# Side-chain swaps in a minibinder against a Gemella MarR regulator

The starting design is a 92-residue helical minibinder modelled against a MarR-family transcriptional regulator from Gemella. All structures and binding effects described here are computed, and none is measured.

Target sequence: MKVEEFSDLLYNLKIIDQQLTYLFENEIGVSLTRYQILMYLRKNSACIQRKLCDVLQIDGAAITRHLKILEQGGYIKRCRNEQNNREMNVEITEYAKVKIDNCEKEYDLKNILNSEFTHDDLKNLVSLLNKFKKI

Starting design: MKKERAFDNPMSEMSDEWFELLYQAKQVLFNNFEPDYEERAEAIIRQMLEVAERDGADKELFRDAMEDAFTDDAFAYEVVMRIARRVLAERQ

The binder's N-terminal loop runs along target I28 and G29 and sets F7 in a largely hydrophobic pocket. Helix 1 lies against the target helix bearing Y22, E25 and N26. Further along the binder, D68, T71, D72 and Y77 meet a polar patch around target T33, R34, R65 and H66.

Each variant is built on and compared with the current lead, the best design so far. Residues belong to the binder unless marked as the target's.

## N9→S

Swapping N9→S in the N-terminal loop leaves computed binding about the same. Asparagine only grazes target G29, V30, R34 and I69, whereas serine hydrogen-bonds to the backbone of target G29. The new bond may do little more than replace one to water, and the starting design remains the current lead.

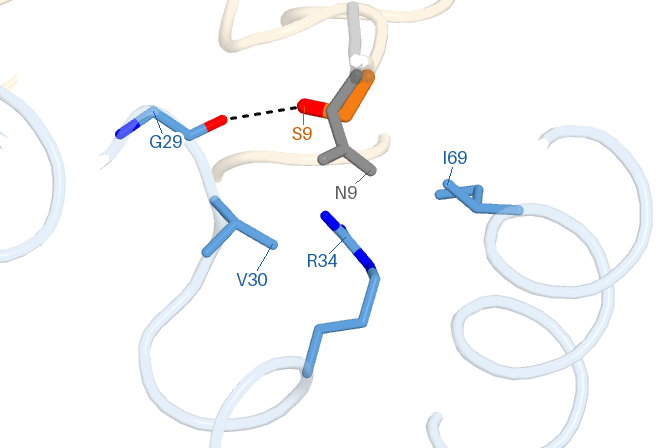
N9→S, with the old side chain in gray, the new one in orange, and target G29, V30, R34 and I69 in blue. Dashes in these pictures mark polar contacts in a single prediction; a bond that most other predictions lack is treated as absent in the text.

## D16→T and T71→S

With D16→T in helix 1 and T71→S in the loop after helix 3, predicted affinity rises. T16 keeps the hydrogen bond to target N26 and now also rests against that residue. S71 keeps its hydrogen bonds to target R65 but, lacking threonine's methyl group, loses contact with target H66. A closer fit at position 16 could explain the gain, though neither swap is tested alone. Both are carried forward.

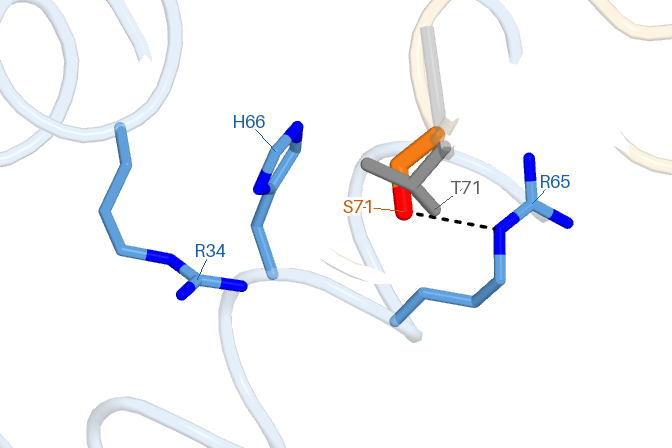
T71→S beside target R34, R65 and H66.

## R5→K and K26→M

Pairing R5→K in the N-terminal loop with K26→M in helix 1 sends computed binding sharply down. In the current lead, R5 hydrogen-bonds to the backbone and side chain of target N26, and K26 forms a salt bridge with target E25. Lysine lacks arginine's forked hydrogen-bonding head, and methionine has no charge. The variant cannot be placed reliably on the target, and either swap could be responsible.

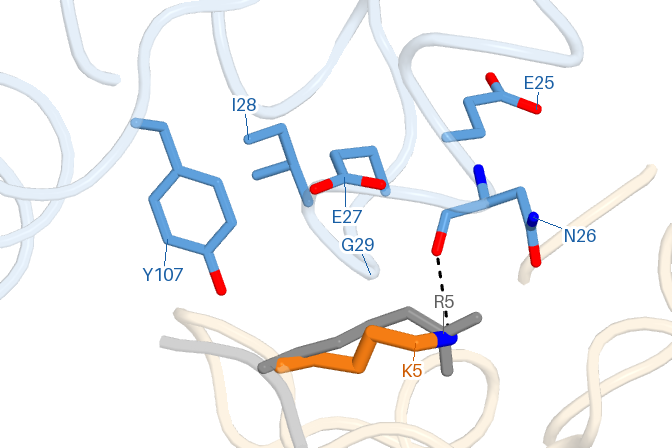
R5→K near target E25, N26, E27, I28, G29 and Y107.

## K26→Y

On its own, K26→Y is predicted to be harmful. The salt bridge to target E25 disappears, and the tyrosine merely brushes target Q18. A neutral ring with little to lie against seems a poor exchange for a charge pair, and lysine stays.

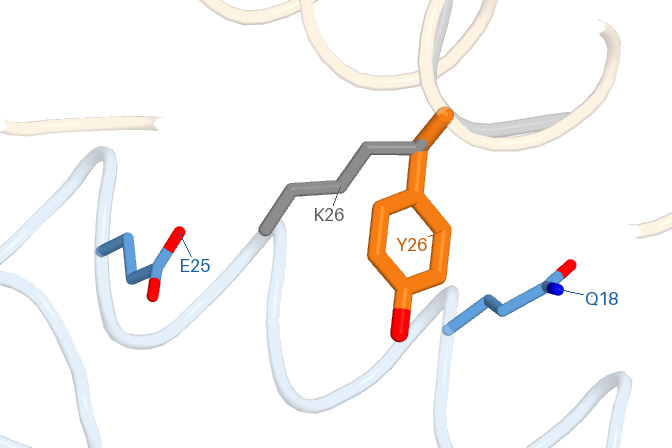
K26→Y with target Q18 and E25.

## M11→Y

The loop swap M11→Y makes predicted affinity fall steeply. Methionine fits against target E25, V30 and S31, while the tyrosine variant has no dependable bound model. A flexible side chain probably follows this surface in a way that a broad, rigid ring cannot.

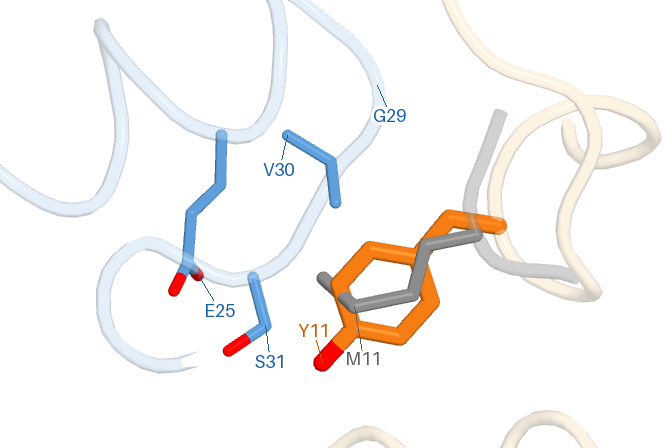
M11→Y among target E25, G29, V30 and S31.

## F7→W

F7→W is predicted to be very harmful. Phenylalanine reaches from the loop into the pocket formed by target I28, Y35, L38, Y75, K99, I100 and C103. With tryptophan, the binder's placement becomes uncertain, suggesting that the pocket has no room for the larger ring system.

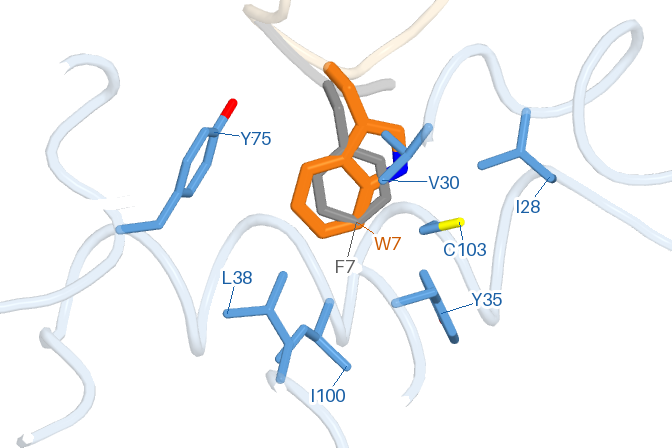
F7→W with target I28, V30, Y35, L38, Y75, I100 and C103.

## Y77→Q

After Y77→Q in helix 4, computed binding goes far down. Tyrosine lies against target R65, and an aromatic face is a good partner for arginine's flat, positive head. Glutamine offers no ring, which may be why no convincing complex emerges.

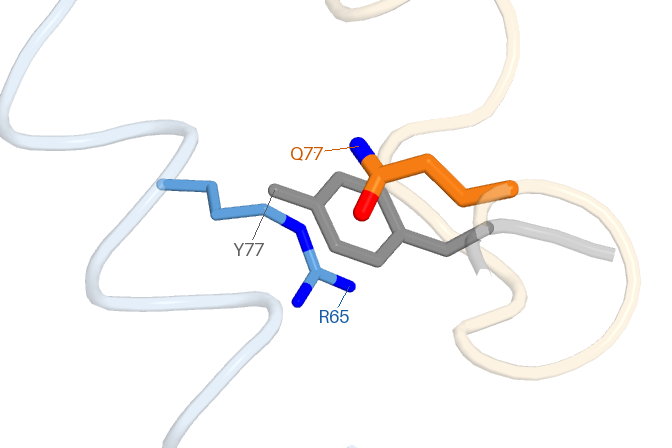
Y77→Q next to target R65.

## D8→E and Y23→E

When D8→E in the loop is combined with Y23→E in helix 1, predicted affinity falls. E8 preserves aspartate's hydrogen bonds to target Y75 and Y95 and its salt bridge with target K99. Y23 covers target Q18, Q19 and Y22, whereas E23 reaches only the last of these. The lost aromatic surface is the likelier cause, although the swaps are not separated. Neither is kept.

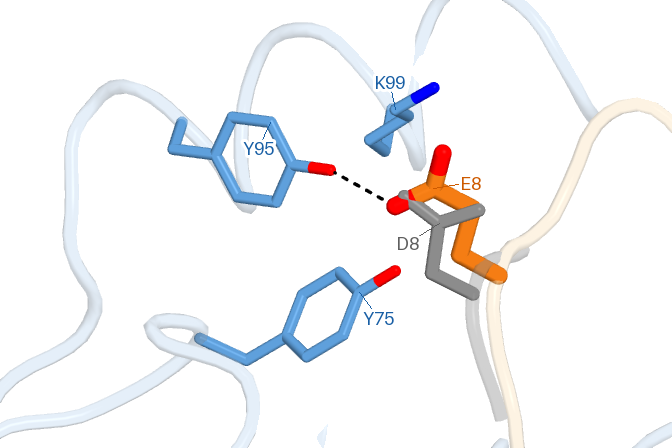
D8→E with target Y75, Y95 and K99.

## R5→H and A6→F

The neighbouring loop swaps R5→H and A6→F are together predicted to be strongly harmful. In the current lead, R5 bonds to target N26, while A6 sits against target C103 and uses its backbone to bond to target K99 and Y107. Histidine may be too short, or phenylalanine too bulky for this close approach. The bound model is too uncertain to tell.

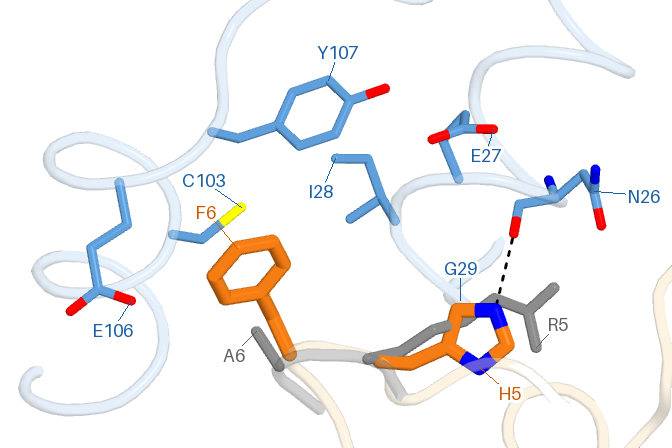
R5→H and A6→F near target N26, I28, G29, C103 and Y107.

## D68→E

With D68→E in helix 3, computed binding goes up. Both acids form a salt bridge with target R34. Aspartate also hydrogen-bonds to target S31, whereas glutamate reaches that residue's backbone and lies against it. The extra methylene appears to seat the charge more snugly. Although the bridge between K26 and target E25 drops out of the model, this variant becomes the current lead.

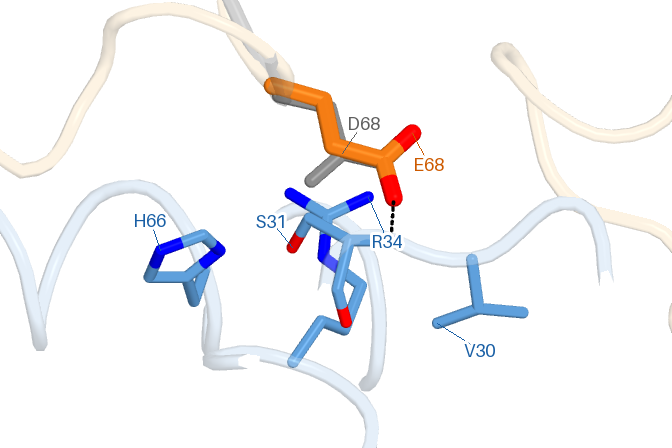
D68→E beside target V30, S31, R34 and H66.

## L22→M and A74→E

L22→M in helix 1 and A74→E in helix 4 are jointly predicted to be harmless, with no clear gain. Position 22 only skims target E25 with either side chain. E74 forms a salt bridge with target R65 where alanine has no lasting contact, and K26 regains its bridge. The loss of hydrogen bonds at R5 and A6 may offset these additions, and the current lead is unchanged.

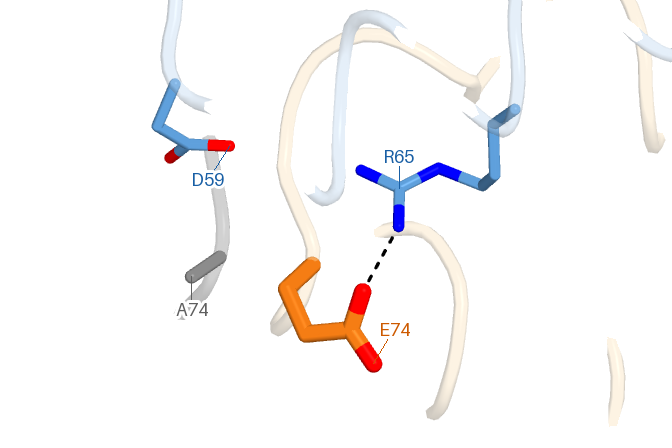
A74→E with target D59 and R65.

## F19→D

Swapping F19→D in helix 1 brings a large fall in predicted affinity. Phenylalanine spreads over target Y22, E25 and N26. Aspartate removes that cover and would put a negative charge near target E25, either of which could explain why the variant finds no well-defined position.

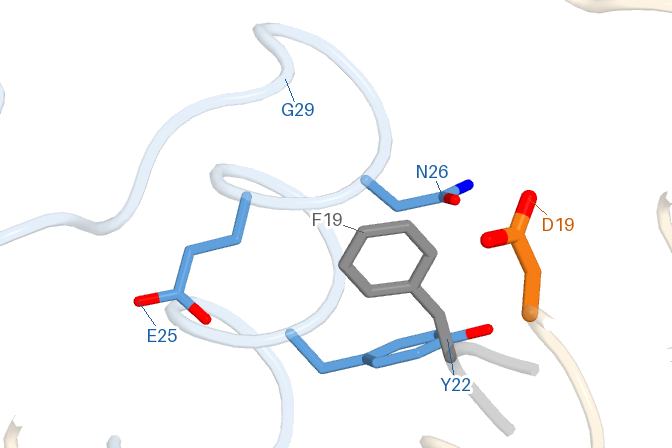
F19→D facing target Y22, E25, N26 and G29.

## Y77→H

With Y77→H, computed binding goes down. Histidine still lies against target R65, but S71 loses a hydrogen bond to that arginine, and R5 loses one to the backbone of target E27. Given the larger drop with glutamine, a small ring seems to do part of tyrosine's job.

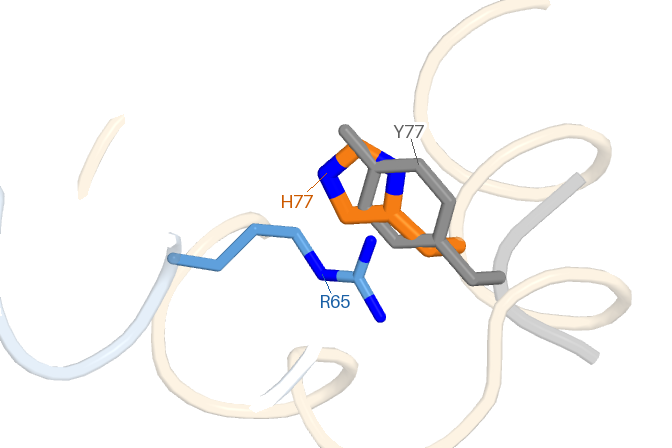
Y77→H next to target R65.

## F7→H

F7→H makes predicted affinity fall sharply. The pocket that holds phenylalanine, including target I28, V30, L38 and I100, would receive a smaller, polar ring, and no reliable complex is obtained. Together with the tryptophan result, this suggests that both size and hydrophobicity matter here.

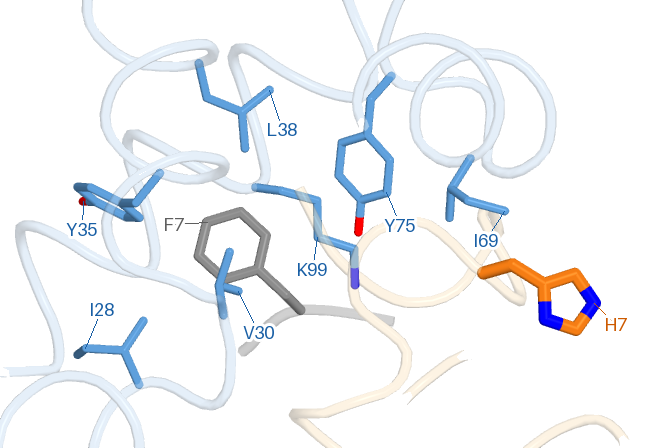
F7→H, laid onto the earlier design's pose, among target I28, V30, Y35, L38, I69, Y75 and K99.

## F19→M

F19→M is predicted to be very harmful. Methionine is nonpolar, yet the model cannot settle on a bound arrangement. Charge alone is therefore unlikely to explain this position's sensitivity, and the surface of target Y22, E25 and N26 seems to favor a flat ring.

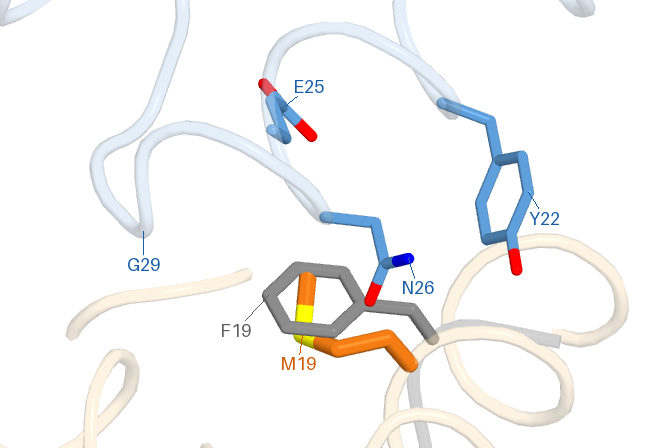
F19→M with target Y22, E25, N26 and G29.

## F19→V and Y77→F

Combining F19→V with Y77→F drives computed binding far down and leaves the binder's position unresolved. F77 retains a ring that could meet target R65, while valine is too short to cover target Y22, E25 and N26 as phenylalanine does. The other swaps at position 19 point to valine as the cause, but a cost from losing tyrosine's hydroxyl cannot be excluded.

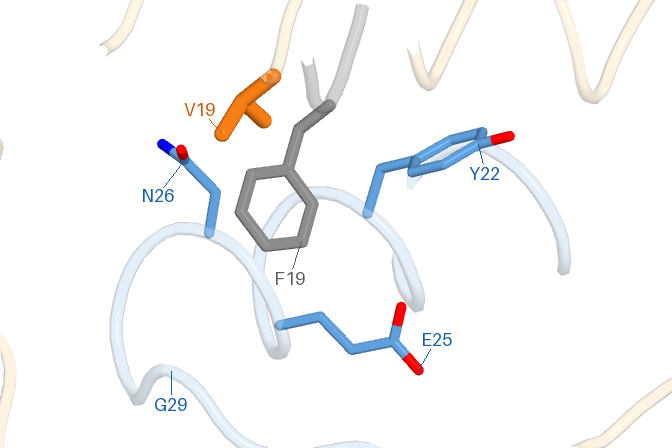
F19→V near target Y22, E25, N26 and G29.

## K26→R

K26→R in helix 1 is predicted to be helpful. Lysine makes only marginal contact with target E25 in the current lead, whereas arginine forms a salt bridge with it. Longer reach and a broader charged head probably make the pairing easier. The swap is carried forward, despite a lost hydrogen bond between R5 and the backbone of target E27.

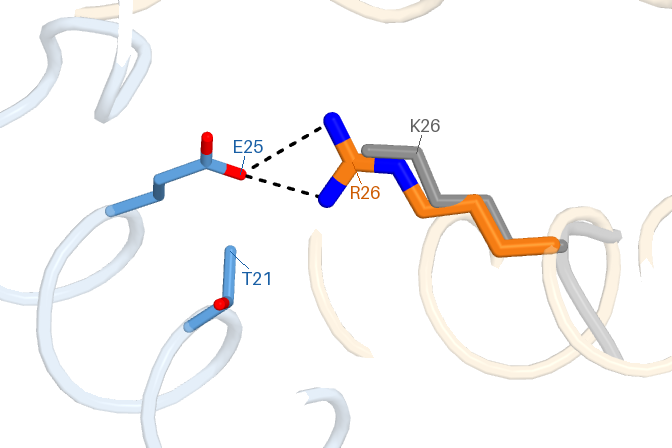
K26→R beside target T21 and E25.

## E68→S

After E68→S in helix 3, predicted affinity falls steeply. Serine hydrogen-bonds to target R34 but gives up the salt bridge and the contacts with target S31. The N-terminal loop also loosens, with N9 losing target V30 and R34, and P10 losing target I69. A long acidic side chain may thus support both its own site and the nearby loop. Glutamate stays.

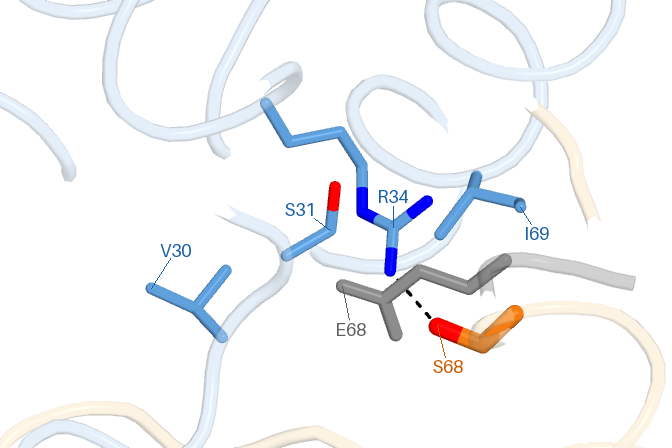
E68→S with target V30, S31, R34 and I69.

## The resulting design

The best design overall carries D16→T, K26→R, D68→E and T71→S. Its predicted binding is far better than that of the start, and its interface is modelled with confidence.

Final sequence: MKKERAFDNPMSEMSTEWFELLYQARQVLFNNFEPDYEERAEAIIRQMLEVAERDGADKELFRDAMEEAFSDDAFAYEVVMRIARRVLAERQ

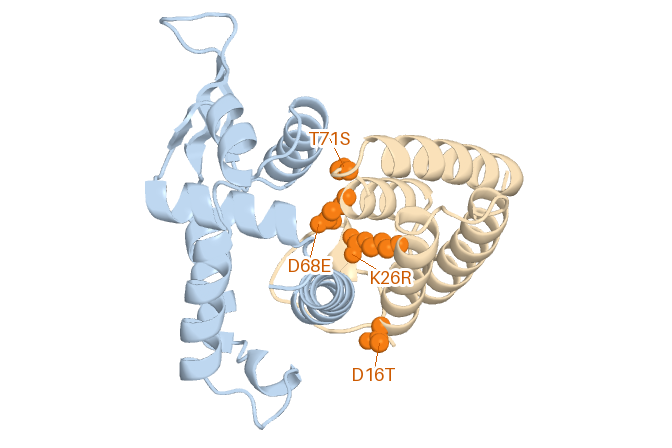
The whole final complex, with the target in pale blue, the binder in pale orange and the side chains that differ from the start as orange spheres.

## What this target wants from a binder

The predictions favor an interface carried by well-fitted rings: F7 in the hydrophobic pocket, F19 across target Y22, E25 and N26, and Y77 against target R65. They also favor flexible methionine over tyrosine at position 11. Keeping R5, a small A6 and an aromatic Y23 looks prudent, although that evidence comes from paired swaps.

Around these anchors, the predicted gains come from conservative changes: glutamate at 68 for target S31 and R34, arginine at 26 for target E25, and T16 together with S71. An added hydrogen bond or salt bridge does not always raise computed binding. The predictions argue against a larger or more polar ring at 7, removing the ring at 19 or 77, and neutral side chains at 26 or 68.